Target, the activator of Hsp90 ATPase homologue 1/2-like C-terminal domain-containing protein from Chloroflexota: MSSVAVERSIWIAAPRERVWRAITEADQIMRWWGGDHWEISALEVGGQIKFGDPNDLMIARIAALEPPRRFVIEWPPQEQYHSIAMFTSYVLEEENGGTRLTVTETGFESLPDDIRQQRVEQTARGYAQVLESLKAYLERA

Starting design, a 64-residue minibinder: SMGEEFKALAKLFKAKGAPEWMVKKLRKYAKIYKKLGVEDEEDLSEEAQSFLRFARWFLDFFLP

The target site combined aromatic and hydrophobic side chains (W33, F51, M58, W75), a loop spanning G34 to D36, and a helical face running from Q118 to S133. The binder lay against it mainly through helix 3, while W21 and K25 of helix 2 met the target's acidic loops. All structures were modeled, so every effect on binding described here is a prediction and not a measurement.

When G17→S + F54→T was introduced into the starting design, the first incumbent, much looser binding was predicted. Binder F54, in helix 3, had packed against target G34, G35, W38 and F51, whereas loop residue G17 only grazed target Y81. Threonine probably covered that surface poorly, but the model could not place the variant reliably, and the starting design was kept.

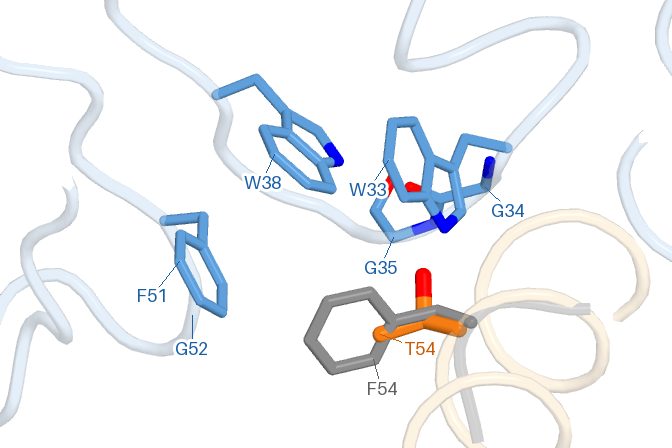
F54→T overlaid on the earlier pose near target G34, G35, W38 and F51, with the old side chain gray, the new one orange and target residues blue. Each close-up shows one of several predicted models, with close polar atoms joined by dashes; a bond that most other predictions lack is treated as absent in the text.

Introducing F51→L + F54→W sharply lowered predicted binding. Binder F51, in helix 3, had made only marginal contact with target G35. Tryptophan kept position 54 aromatic but may have been too bulky beside the glycine loop. No dependable pose emerged to test that idea.

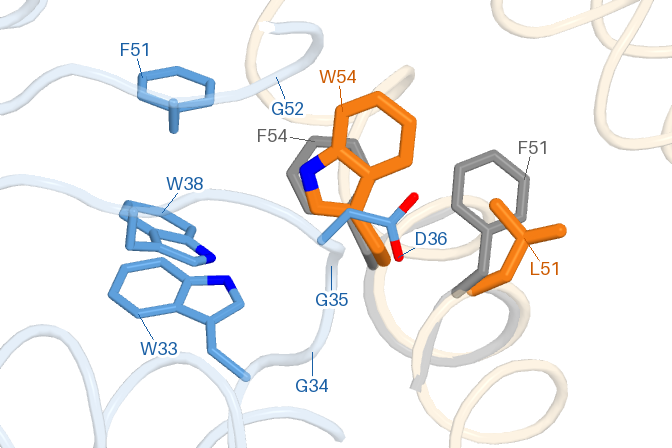
F54→W and F51→L overlaid on the earlier pose, near target G34, G35, W38 and F51.

Bearing W21→F + K25→G + F58→V, the binder was predicted to bind far less strongly. Binder W21 had rested on target G52, D53 and D56, K25 had formed a salt bridge with target D36, and F58 had packed on target M58 and Y81. Smaller side chains and a lost charge plausibly weakened these contacts, and glycine may have loosened helix 2, although the new pose was uncertain.

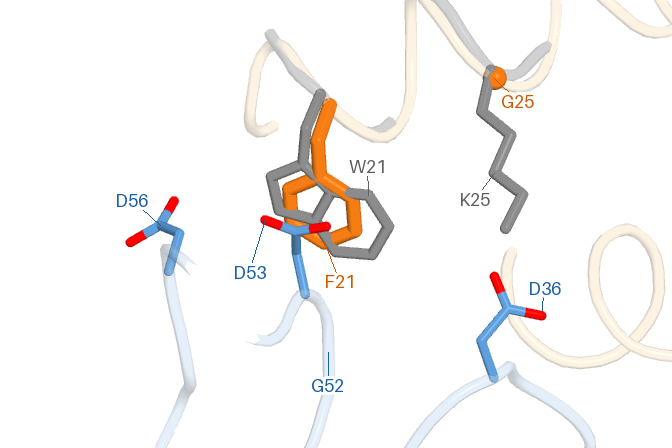
W21→F and K25→G overlaid on the earlier pose, near target D36, G52, D53 and D56.

Relative to the incumbent, K25→H + F62→M + P64→D greatly weakened the modeled association, leaving no trustworthy pose. Histidine, usually uncharged, was an unlikely replacement in the salt bridge to target D36. Flexible methionine replaced the helix 3 ring that had packed on target F51, M58 and W75. The terminal P64 had only brushed the target.

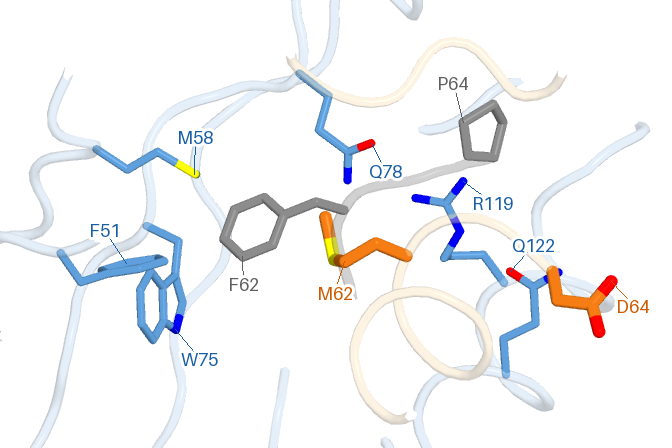
F62→M and P64→D with target F51, M58, W75, R119 and Q122.

With F54→Q + F58→E + F61→Y, the prediction was much looser binding. Polar and charged groups replaced two rings used for packing, which probably suited target F51 and M58 poorly. Binder F61 had lain against target G126 and Y127, where room for an added hydroxyl was unknown. The binding mode was unresolved, and the starting design remained the incumbent.

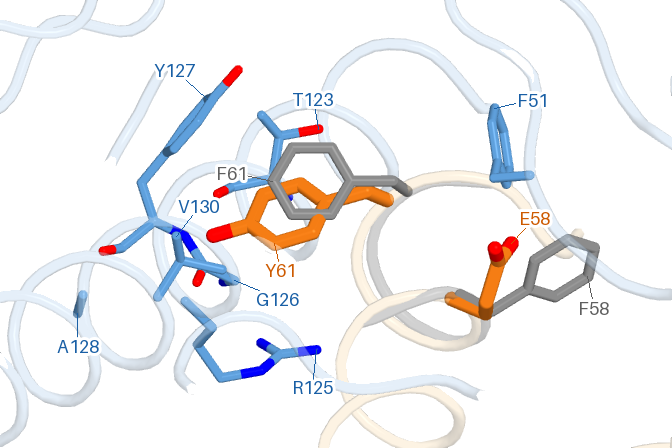
F61→Y and F58→E overlaid on the earlier pose, near target F51, T123, G126 and Y127.

Introducing K35→E + D60→Y raised predicted binding. Position 35, in helix 2, had no persistent target contact with either residue. In helix 3, Y60 kept the aspartate's backbone hydrogen bond to target R119 and its packing on Q122 and G126, while adding packing on R125 and Q129 and a hydrogen bond to Q129. A broad ring plausibly suited the opening left by the side-chain-free G126, though neither substitution was tested alone.

Nearby, binder W57 gained a hydrogen bond to the backbone of target W33, and F61 gained packing on that residue. Contacts from binder F54 to target W38 and from W57 to target W75 were lost. This design became the incumbent.

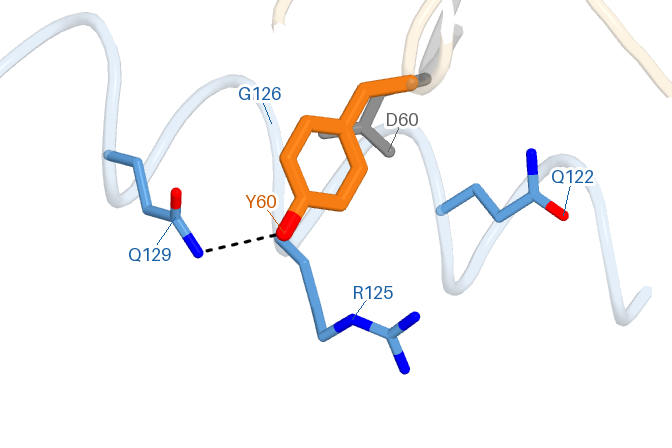
D60→Y with target Q122, R125, G126 and Q129.

Bearing Q49→A + Y60→F + F61→R, the binder was expected to bind less strongly. Position 49 made no lasting contact before or after. F60 lost the tyrosine's contacts with target R125 and Q129. R61 reached target W75 and M86 and formed a salt bridge with E105, but gave up packing on W33, T123, G126 and Y127. The new charge pair apparently did not offset the losses, and the incumbent stood.

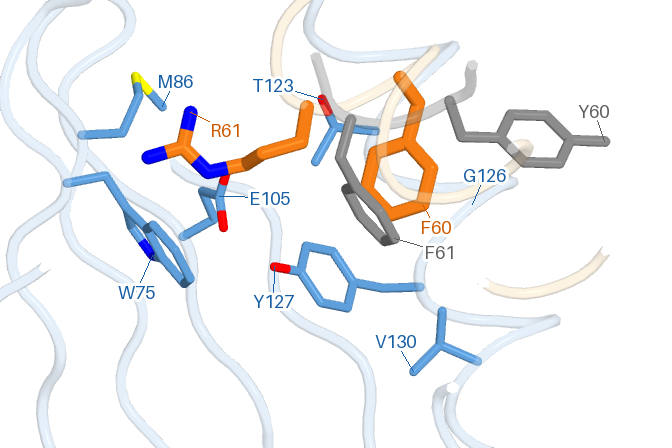
F61→R and Y60→F with target W75, M86, E105, G126 and Y127.

Relative to the incumbent, W21→I + Y60→T severely weakened the predicted association, and the complex could not be modeled with confidence. Both substitutions exchanged a broad ring for a short, branched side chain. This probably reduced coverage of the target's G52–D56 loop and of its helix around G126, respectively.

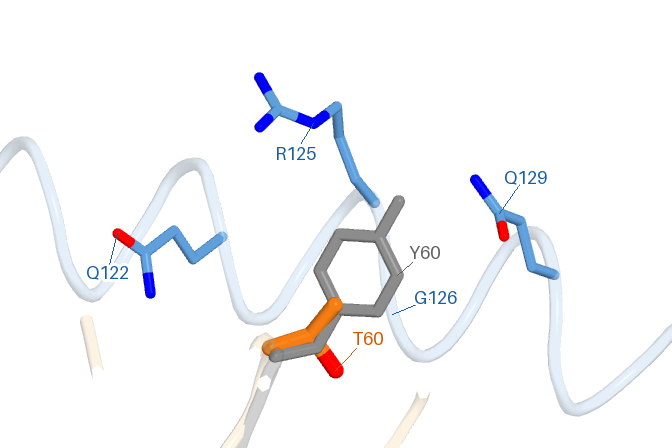
Y60→T overlaid on the earlier pose, near target Q122, R125, G126 and Q129.

When S50→M + Y60→S + F62→I was introduced, far looser binding was computed, again without a reliable pose. Binder S50, in helix 3, had hydrogen-bonded to the backbone of target G35 through both its main chain and its hydroxyl, which methionine lacks. Removing the rings at 60 and 62 probably also cost packing on the target helix and on target F51, M58 and W75.

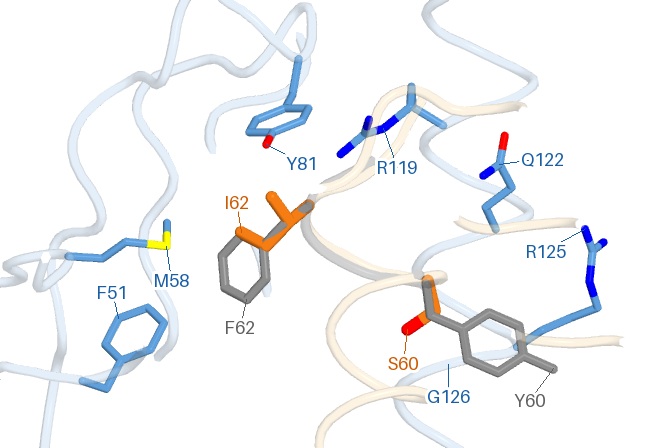
F62→I and Y60→S with target F51, M58, Q122, R125 and G126.

Introducing E5→L + W57→F + F58→Y greatly raised predicted binding. F57, in helix 3, lost the tryptophan's hydrogen bond to target W33 but kept packing on W33 and V130 and added Q129 and S133. The smaller ring may have fitted better between W33 and the target helix. Y58 packed on target M58 as phenylalanine had, and binder R53 gained packing on target W33. Position 5, in helix 1, stayed out of steady contact. The gain could not be assigned to one substitution, and all three were carried into the new incumbent.

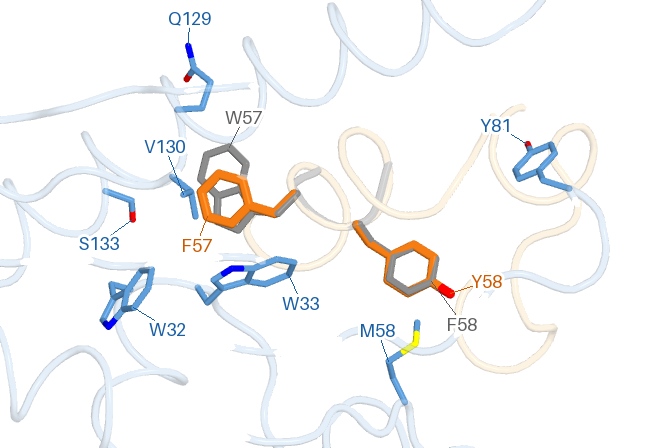
W57→F and F58→Y with target W33, M58, Q129, V130 and S133.

Bearing L63→D + P64→L, the binder was predicted to bind much less strongly. In the C-terminal loop, the backbone of L63 had hydrogen-bonded to target R119 and Q122, which D63 only skimmed. Position 64 remained peripheral, but binder F62 lost target W33 and W75 while gaining Y81. The altered tail seemed to have unseated the end of helix 3.

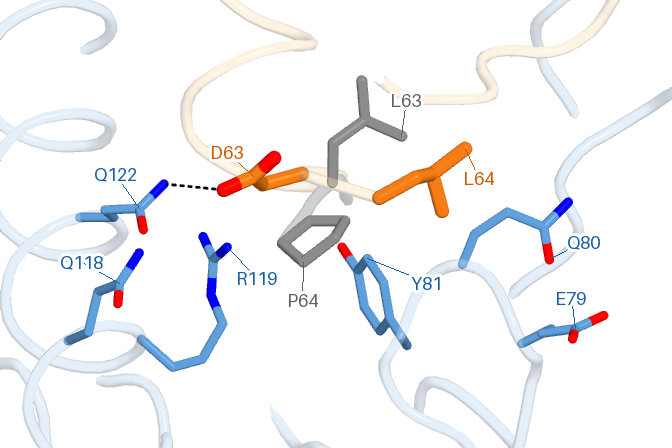
P64→L and L63→D with target Q80, Y81, R119 and Q122.

Relative to the incumbent, F54→L + L63→E markedly weakened the computed association. L54 still touched target G34 and G35 but no longer reached W33 or F51. E63 traded the backbone bonds to target R119 and Q122 for hydrogen bonds with Y81 and S83. Binder Y58 and F62 both lost target M58, and F62 also lost W33, suggesting that the new polar bonds were a poor exchange for hydrophobic packing.

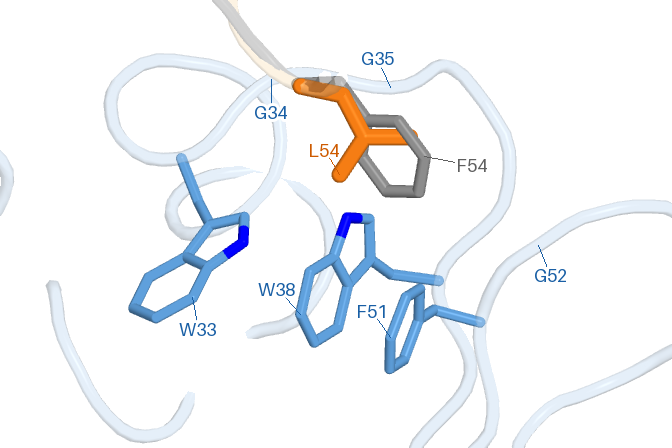
F54→L with target W33, G34, G35 and F51.

With F57→W + Y60→F + F61→H, much looser binding was predicted. W57 contacted target F51 and W75 in place of Q129 and S133. F60 lost target Q129 and the backbone bond to R119, while the smaller, more polar H61 lost packing on W33, T123 and G126. Binder R53, F54 and F62 also lost target W33, pointing to a broad loss of packing around that tryptophan.

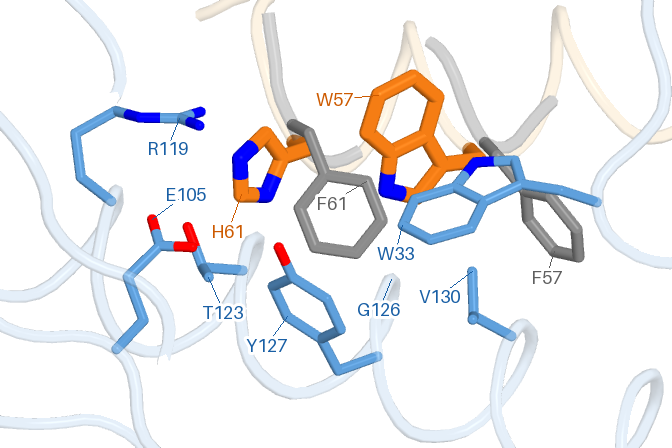
F61→H and F57→W with target W33, T123, G126, Y127 and V130.

Introducing P19→R + K25→T + F57→M lowered predicted binding. In the loop before helix 2, P19 had scarcely met target D56, whereas R19 formed salt bridges with D56 and E79 and packed on M58. However, T25 lost the bridge to target D36, M57 lost S133, and binder F61 lost its backbone bond to R119. The added charge pairs apparently fell short of compensating.

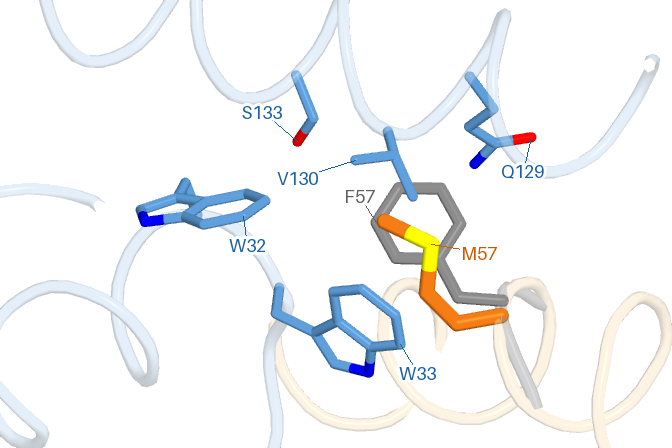
F57→M with target W33, Q129, V130 and S133.

Bearing S50→Y + F57→M, the binder was expected to bind less strongly. Y50 kept the main-chain bond to target G35 and gained packing and a hydrogen bond with R31, but lost the serine's side-chain bond to G35. M57 retained target W33 and V130 but not Q129 or S133. Both methionine variants thus lacked the S133 contact, suggesting that a rigid ring spanned this surface better.

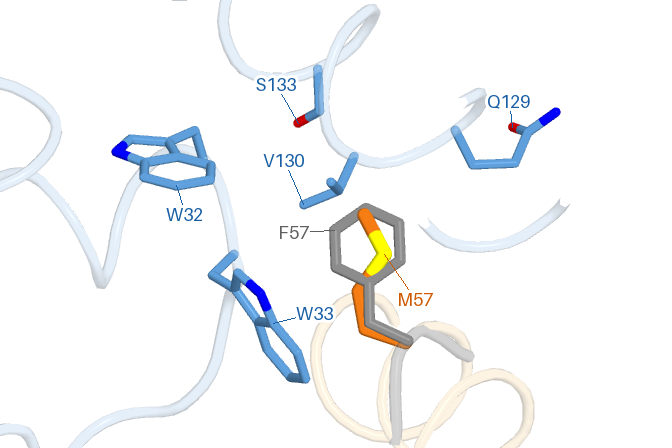
F57→M beside target W32, W33, Q129, V130 and S133.

Relative to the incumbent, F57→W + Y60→D + F61→H greatly weakened the predicted association. D60 formed a salt bridge with target R125 but lost Q129 and the backbone bond to R119. H61 hydrogen-bonded to target E105 and Y127 but left W33, T123 and G126. As in the earlier design pairing W57 with H61, W57 contacted target F51 and W75, and binder R53, F54 and F62 lost target W33. Added polar contacts again seemed unable to replace that packing.

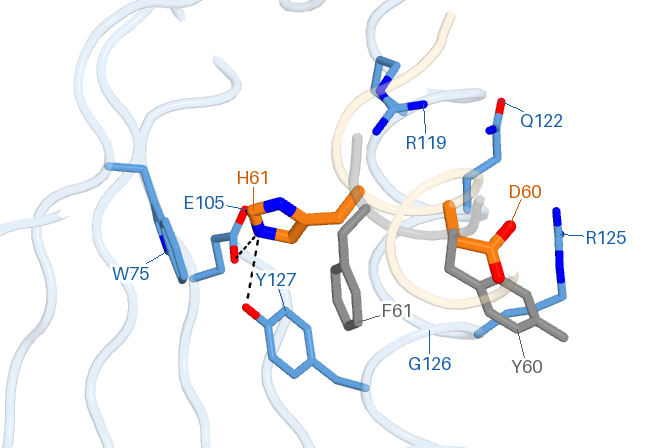
F61→H and Y60→D with target W75, E105, R125, G126 and Y127.

The best design overall carried E5→L + K35→E + W57→F + F58→Y + D60→Y. It had a confidently modeled interface and was predicted to bind far better than the starting design.

Final sequence: SMGELFKALAKLFKAKGAPEWMVKKLRKYAKIYKELGVEDEEDLSEEAQSFLRFARFYLYFFLP

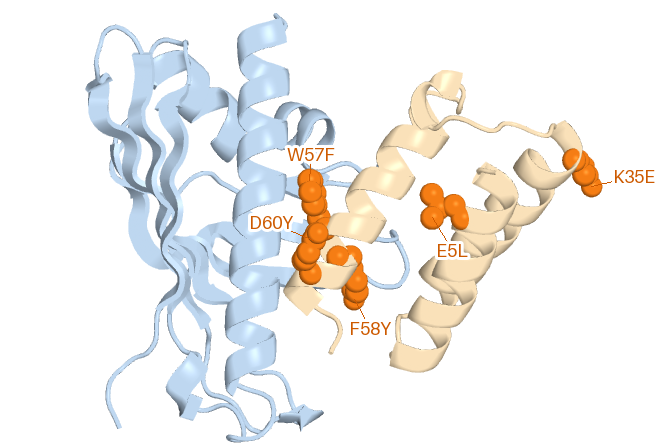
The final complex, with the target pale blue, the binder pale orange and side chains that differ from the start shown as orange spheres.

Taken together, the predictions favored an aromatic face on binder helix 3, centered on target W33. This meant phenylalanine at 54 against the target's glycine loop and F51, at 57 reaching Q129, V130 and S133, at 61 against G126 and Y127, and at 62 against F51, M58 and W75. The best design also placed tyrosine at 58 on target M58 and at 60 across R125, G126 and Q129. Around this core it retained binder W21 on the G52–D56 loop, K25 paired with target D36, S50 and R53 bonded to the target backbone, and main-chain bonds from 60, 61 and L63 to target R119.

The predictions disfavored designs with aliphatic or polar replacements for the core rings, tryptophan at 54, an acidic residue at 63, or new salt bridges gained at the expense of existing contacts. Because substitutions were always tested in groups, these preferences were inferred from combinations rather than established for single positions.